# Varying a nanobody against an ABM domain-containing protein

The target is an ABM domain-containing protein from Actinomycetes.

Target sequence: MAEEIIVSGWMDYEPGDRHTMLAALVELGRRTREEEPGCLDYAMTADPTDERRIRVYEHWTSRQALDEHFATPHIKDFRTAVAGLTRVRVSLTAHTVAASHPMR

Starting nanobody: QLQLVESGGGLVQAGGSMRLSCAASGTIIGRSRGWHRQAPGKQRELVARIISSSTDYDDSVKGRFTISRDNTKNTVYLQMNSLKVEDTAVYYCAAINMLISAFGWELSYWGQGTQVTVSS

Backbone model:
């Protein structure tokens, strides 16, 4: 039985590098959502309370779907685009979903 | 806590074959698995890497070595054929957290290594 995966957390970059990182993430997210049927959601946004911080939310149909994501050409392209950026801190967690219930 | 345990090393004659195994204790999601080696007096170097079904090999081992994985056992293998004396090294398995490293961080977990000695 395939278990859905939620990835959540944050990444900190120097403020100038955050802008560049977000721009690259927009393109990565577009290709991910359009080309990967296992991607249920892929959202990277600026944290309005911390100029260094990018908030991360991803939702995948399975562990295999997430693993396949990392073998895609658009991940390779993304890594090239951000190779020189200054990273500060990161906290990302992958959660195995036990149950989901709509709130309305 | 992720731990990696290599097995399968030892002494083999040139031209022979050997299979290394690397079992992981704990869950790794979105990871690259691989094998590196370090010959005496040399730097540790990549031998083979696998992400999902995509593989990558150092030129010196292409056609002779095959990396594979069994996700039900959380284990990766390195099948080494047509071994040469130059393949003598300590072989380390690695797991790279691609969830983190895709965004520019390096987070790698390493085993303690297994000696492979190829005699002429």
């Amino acid at each position: 039985m395939a278990e859905e995966i939620i990835v959540s957390g944050w990444m900190d970059y120097e403020p100038g590098d955050r802008h560049t990182m977000l721009a690259a993430l927009v393109e990565l997210g577009r290709r991910t959502r359009e080309e990967e049927p296992g991607c249920l959601d892929y959202a990277m946004t600026a944290d309005p309370t911390d100029e260094r911080r990018i908030r991360v939310y991803e939702h995948w149909t399975s562990r295999q779907a997430l693993d396949e994501h990392f073998a895609t050409p658009h991940i390779k392209d993304f890594r090239t685009a951000v190779a020189g950026l200054t990273r500060v801190r990161v906290s990302l967690t992958a959660h195995t979903v036990a149950a989901s219930h709509p709130m309305r | 806590q992720l731990q990696l345990v290599e097995s399968g090393g030892g002494l083999v004659q040139a031209g022979g074959s050997m299979r290394l195994s690397c079992a992981a204790s704990g869950t790794i999601i979105g990871r690259s698995r691989g094998w590196h080696r370090q010959a005496p007096g040399k730097q540790r170097e990549l031998v083979a890497r696998i992400i999902s079904s995509s593989t990558d090999y150092d030129d010196s081992v292409k056609g002779r070595f095959t990396i594979s994985r069994d996700n039900t056992k959380n284990t990766v293998y390195l099948q080494m054929n047509s071994l040469k004396v130059e393949d003598t090294a300590v072989y380390y398995c690695a797991a790279i957290n691609m969830l983190i490293s895709a965004f520019g961080w390096e987070l790698s977990y390493w085993g303690q290594g297994t000696q492979v000695t190829v005699s002429s």

All structures and binding effects described here are computed predictions, with no laboratory measurement behind them.

## The CDR1 and CDR3 loops

The first variant pairs I29L in the binder's CDR1 with L99F in its CDR3. The predicted effect is weaker binding. In the starting design, I29 rests against target R63, and L99 against target V7 and F70. The variant cannot be placed reliably on the target. Phenylalanine may be too bulky for its spot, but either substitution could be responsible, and the starting design remains the incumbent.

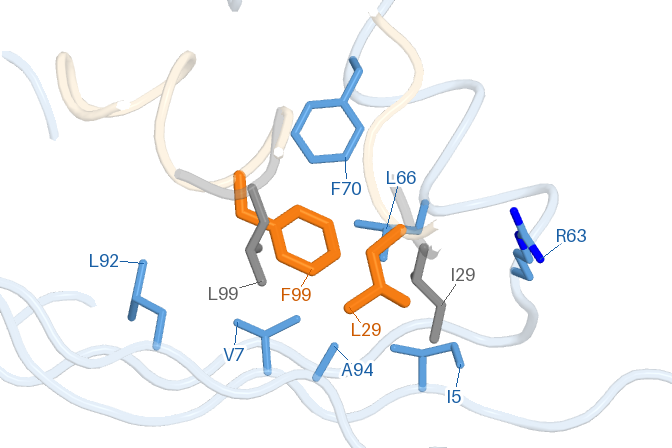
L99F and I29L, with old side chains in gray, new ones in orange, and target residues including V7, R63 and F70 in blue. In every panel, a dashed line is a polar contact in that particular model; only those that persist from model to model count as bonds in the text.

According to the structural model, W105Y decreases binding. The binder's tryptophan spreads across target M11, Y13, R87, R89 and V90. Where tyrosine would settle is uncertain, but its smaller ring probably covers less of this broad patch.

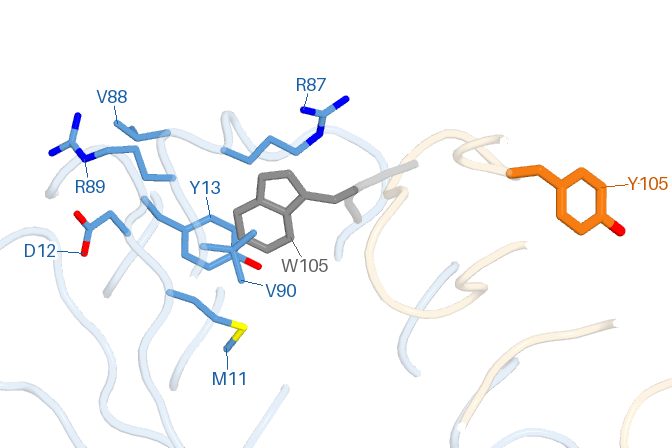
W105Y laid onto the incumbent's pose, near target M11, Y13, R87, R89 and V90.

The A102V form of the binder is expected to grip less tightly. A102 lies against target F70 and I75. No dependable pose emerges for valine, so it is only an inference that its branched side chain crowds a space suited to alanine.

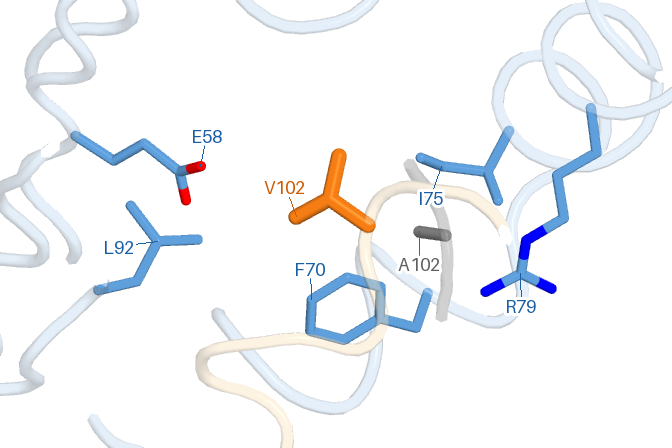
A102V among target residues including F70, I75 and R79.

Next is G30R, and predicted affinity worsens. The backbone of binder G30 hydrogen bonds to target D67. Arginine might seem a natural partner for that aspartate, but the variant has no convincing placement. The loop may need glycine's small size or backbone freedom.

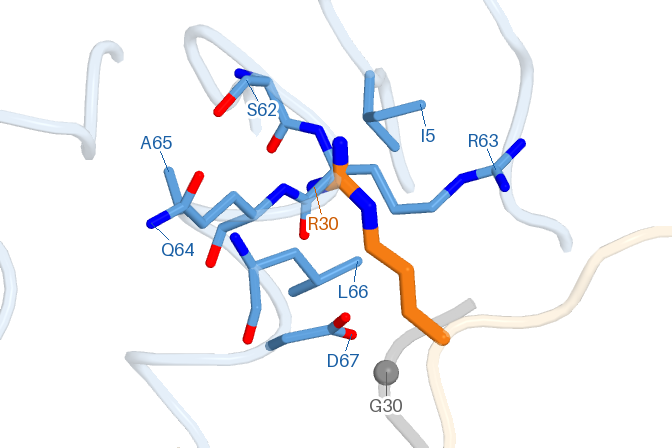
G30R overlaid on the incumbent's pose, beside target R63, Q64 and D67.

## CDR2 and the surface around target F70

The likely effect of combining S52G with I100L is stronger predicted binding, and this variant becomes the incumbent. Binder S52 sat against target D67 and E68. Glycine only grazes them, while the neighboring binder S53 gains backbone and side-chain hydrogen bonding to E68. L100 meets target V90 and L92, as isoleucine did. Trimming position 52 may let CDR2 settle into a better position, though neither substitution is tested alone.

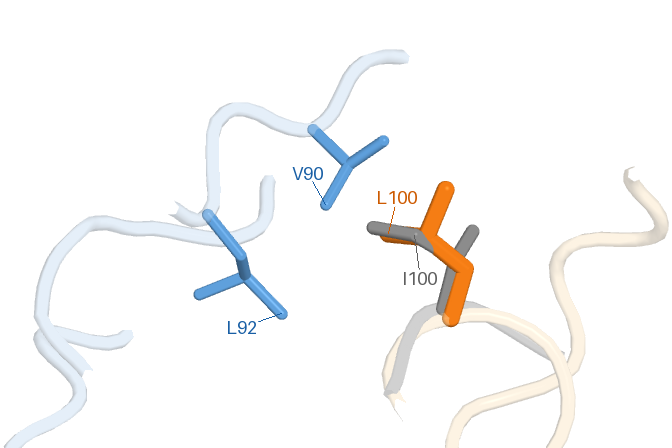
I100L beside target V90 and L92.

In the model, M98Y decreases binding relative to the new incumbent. Binder M98 leans on target F70, and the tyrosine variant yields no trustworthy structure. A flexible methionine may mold to that ring more easily than a rigid aromatic side chain can.

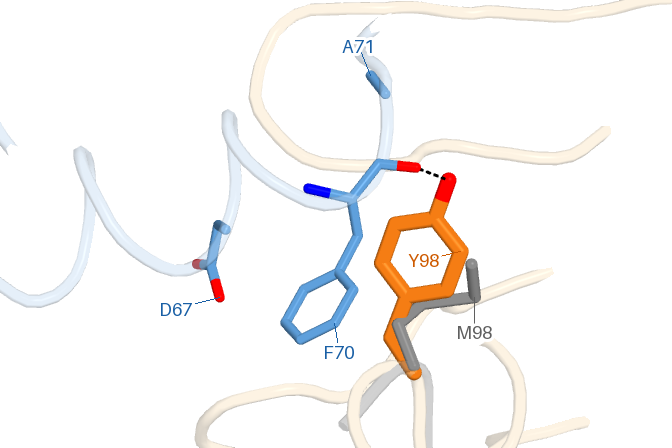
M98Y near target D67, F70 and A71.

A binder carrying both G30Y and A102Y is predicted to hold the target less tightly. Large rings replace the glycine that bonds to target D67 and the alanine beside target F70. Their new contacts are uncertain and their effects cannot be separated, but crowding would agree with the earlier variants at both positions.

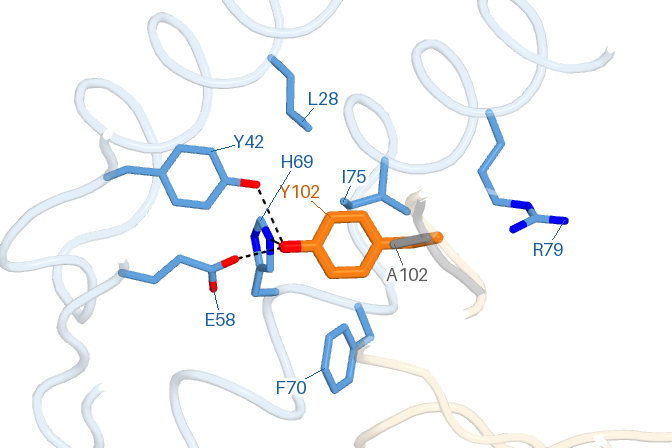
A102Y with target residues including Y42, E58, F70 and I75.

With M98D and L100G together, computed affinity falls sharply. The incumbent sets M98 against target F70, and L100 against target V90 and L92. No reliable pose is available, but a charge beside a hydrophobic ring and the removal of a leucine side chain could each be costly.

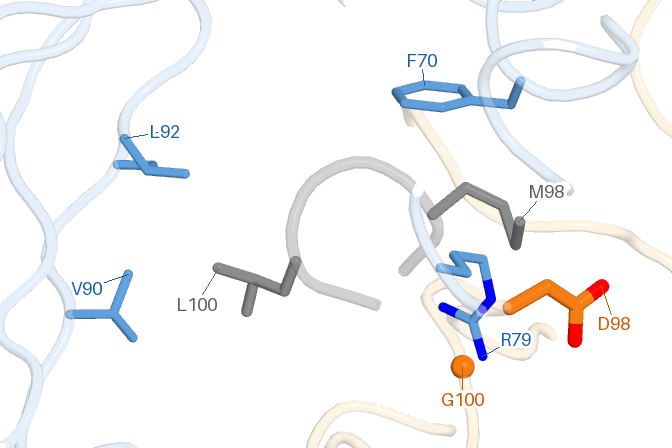
M98D and L100G laid onto the incumbent's pose, with target F70, R79, V90 and L92.

## Target R63, the hydrophobic pocket and R79

The predicted effect of I28T is much stronger binding, and the substitution is carried forward. In CDR1, isoleucine simply lay against target R63, whereas threonine hydrogen bonds to it through both backbone and side chain. A small polar residue appears to suit this arginine better than a hydrocarbon does.

Elsewhere, binder I51 picks up target D67, and binder L99 trades target L92 for L66. The binder's framework residue R69 also comes close to target R63, a meeting of positive charges that is apparently tolerable.

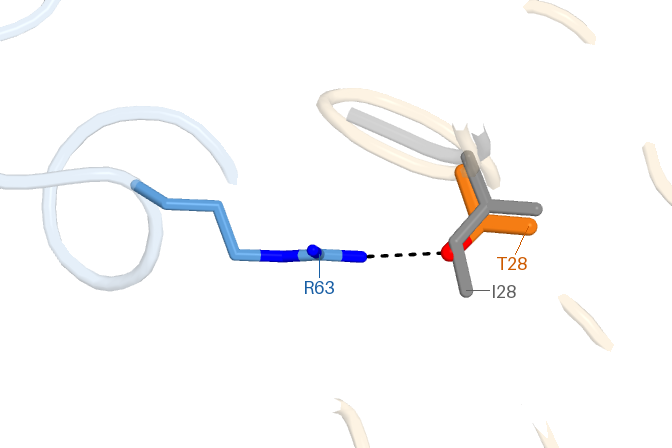
I28T next to target R63.

According to the structural model, F103D greatly decreases binding. Binder F103 nestles among target M11, L25, M44, F78 and L92, with its backbone hydrogen bonded to target Y13. The variant's placement is unresolved, but aspartate would presumably leave much of this oily pocket empty and pay heavily to shed its water there.

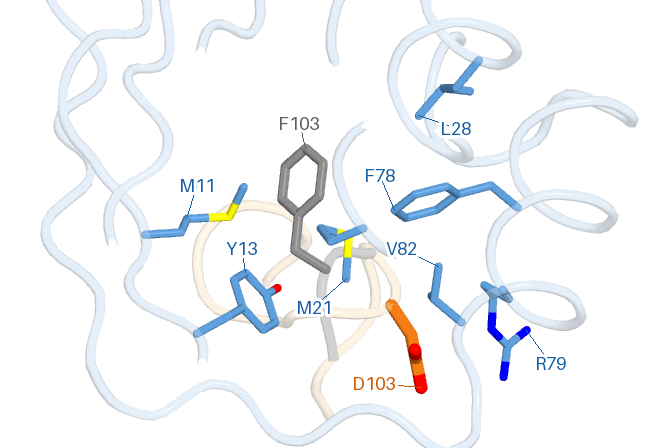
F103D amid target residues including M11, Y13, M21 and F78.

The S101R form of the binder is expected to grip more tightly, and it takes over as the incumbent. Serine made a backbone hydrogen bond to target R79. Arginine keeps that bond and also lays its long side chain against R79, and the added packing may outweigh the repulsion between like charges. Nearby contacts shift as well: binder L99 returns from target L66 to L92, binder I51 leaves target F70, and binder L100 leaves target L92.

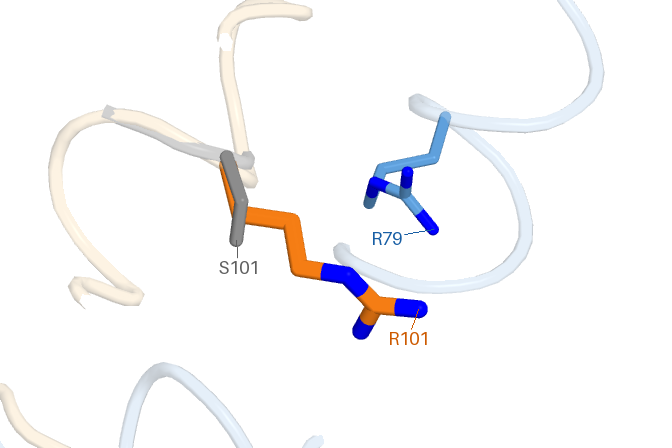
S101R alongside target R79.

## Along the target helix from R63 to F70

For G52L, predicted affinity drops steeply. Leucine presses against target Q64, D67 and E68, which glycine only brushed, and binder L100 regains target L92. However, the backbone hydrogen bonds from binder G30 to target D67 and from binder S53 to target E68 disappear, as does binder I51's contact with D67. The larger side chain seems to wedge the loops away from the helix, so more contact at one position comes at the expense of its neighbors.

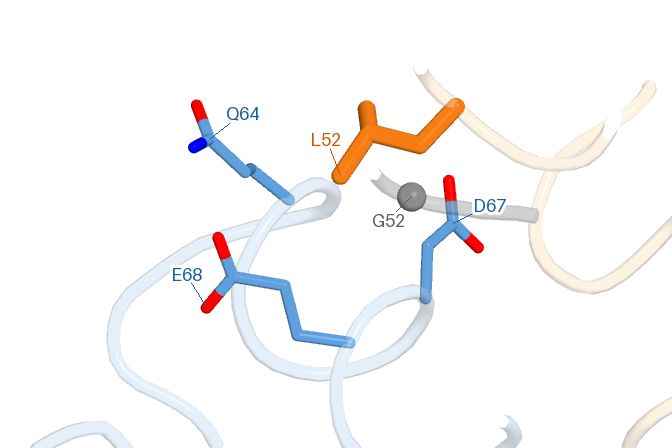
G52L with target Q64, D67 and E68.

The expected effect of G30E is far weaker binding. Glycine's backbone bond to target D67 is lost, and glutamate finds no lasting partner. Target R63 also loses its hydrogen bonds with binder T28 and its packing with binder I29. CDR3 gains some contact, through L99 with target L66 and A94 and through L100 with target L92, but evidently too little to compensate.

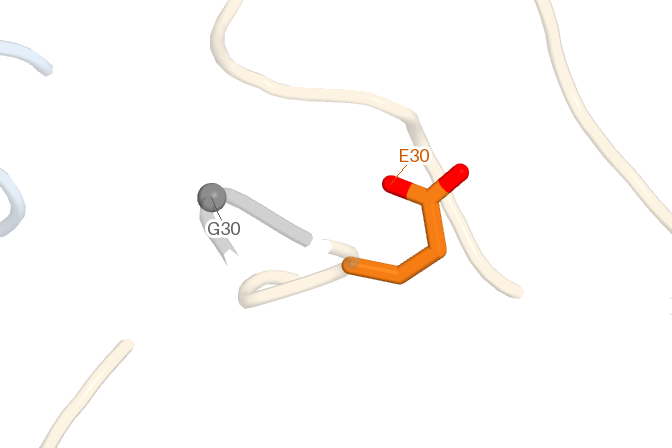
G30E, with the old binder laid onto the new pose and no target residue close enough to draw.

The model also has G30A greatly decreasing binding. Alanine makes no stable contact in place of glycine's bond to target D67. Binder T28 again loses its bonds to target R63, and binder I51 parts from D67. Binder R31 gains a salt bridge to D67 but approaches the positive R63, while binder F103 adds target M21. Since even a methyl group is this disruptive, the trouble at position 30 is probably space or backbone shape more than charge.

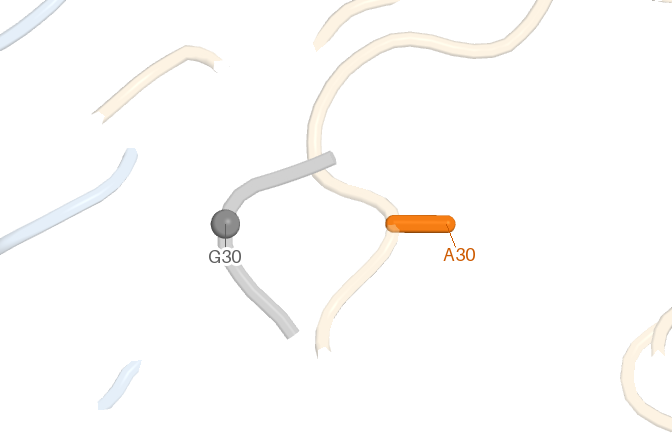
G30A, with the old binder superimposed on the new pose and no target residue within drawing range.

The variant with G52K and S53N is predicted to grip far less tightly. In the incumbent, G52 skims the target helix and S53 hydrogen bonds to target E68. The new arrangement cannot be modelled with confidence. Lysine may intrude as leucine seemed to, or asparagine may fail to reproduce serine's bonding geometry.

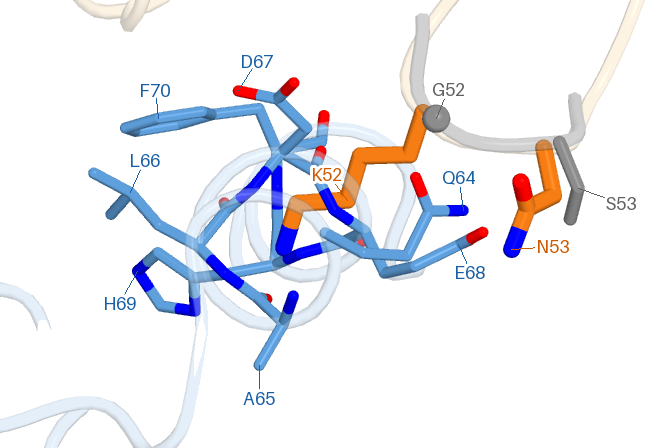
G52K and S53N placed on the incumbent's pose, near target Q64, D67 and E68.

Combine L99G with A102V, and computed affinity is much worse. Binder L99 covers target V7, F70 and L92, and binder A102 also touches F70. With no dependable structure to inspect, a plausible reading is that glycine leaves a hydrophobic gap, while valine brings the penalty it showed alone.

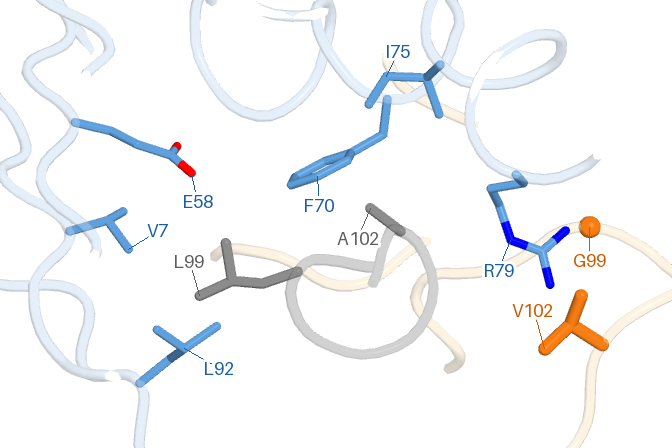
L99G and A102V laid onto the incumbent's pose, with target V7, F70, I75 and L92.

## What this target wants from a binder

The best design carries I28T, S52G, I100L and S101R, and is predicted to bind far better than the start, with a confidently modelled interface.

Final sequence: QLQLVESGGGLVQAGGSMRLSCAASGTTIGRSRGWHRQAPGKQRELVARIIGSSTDYDDSVKGRFTISRDNTKNTVYLQMNSLKVEDTAVYYCAAINMLLRAFGWELSYWGQGTQVTVSS

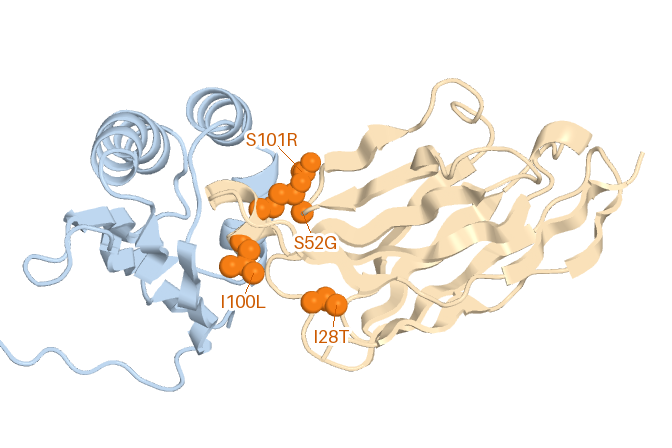
The whole final complex, with the target in pale blue, the binder in pale orange, and side chains that differ from the start as orange spheres.

The predictions favor a largely hydrophobic CDR3 with closely matched side-chain sizes. Binder F103 fills the nonpolar pocket, and W105 spans the patch around target Y13 and V90. A flexible M98, an aliphatic L99 and a small A102 gather around target F70, while binder L100 covers target V90. At target R79, the models prefer binder R101 to serine, and binder E106 supplies a salt bridge to the same arginine.

Along the target helix, they favor small residues and hydrogen bonds: binder T28 for target R63, G30 for target D67, and S53 for target E68, with glycine at binder position 52.

They argue against any side chain at binder position 30, added bulk at 52 or 102, a smaller ring at 105, tyrosine at 98 and aspartate in the pocket at 103. Glycine at 99 or 100 also looks unfavorable, although that evidence comes only from paired substitutions.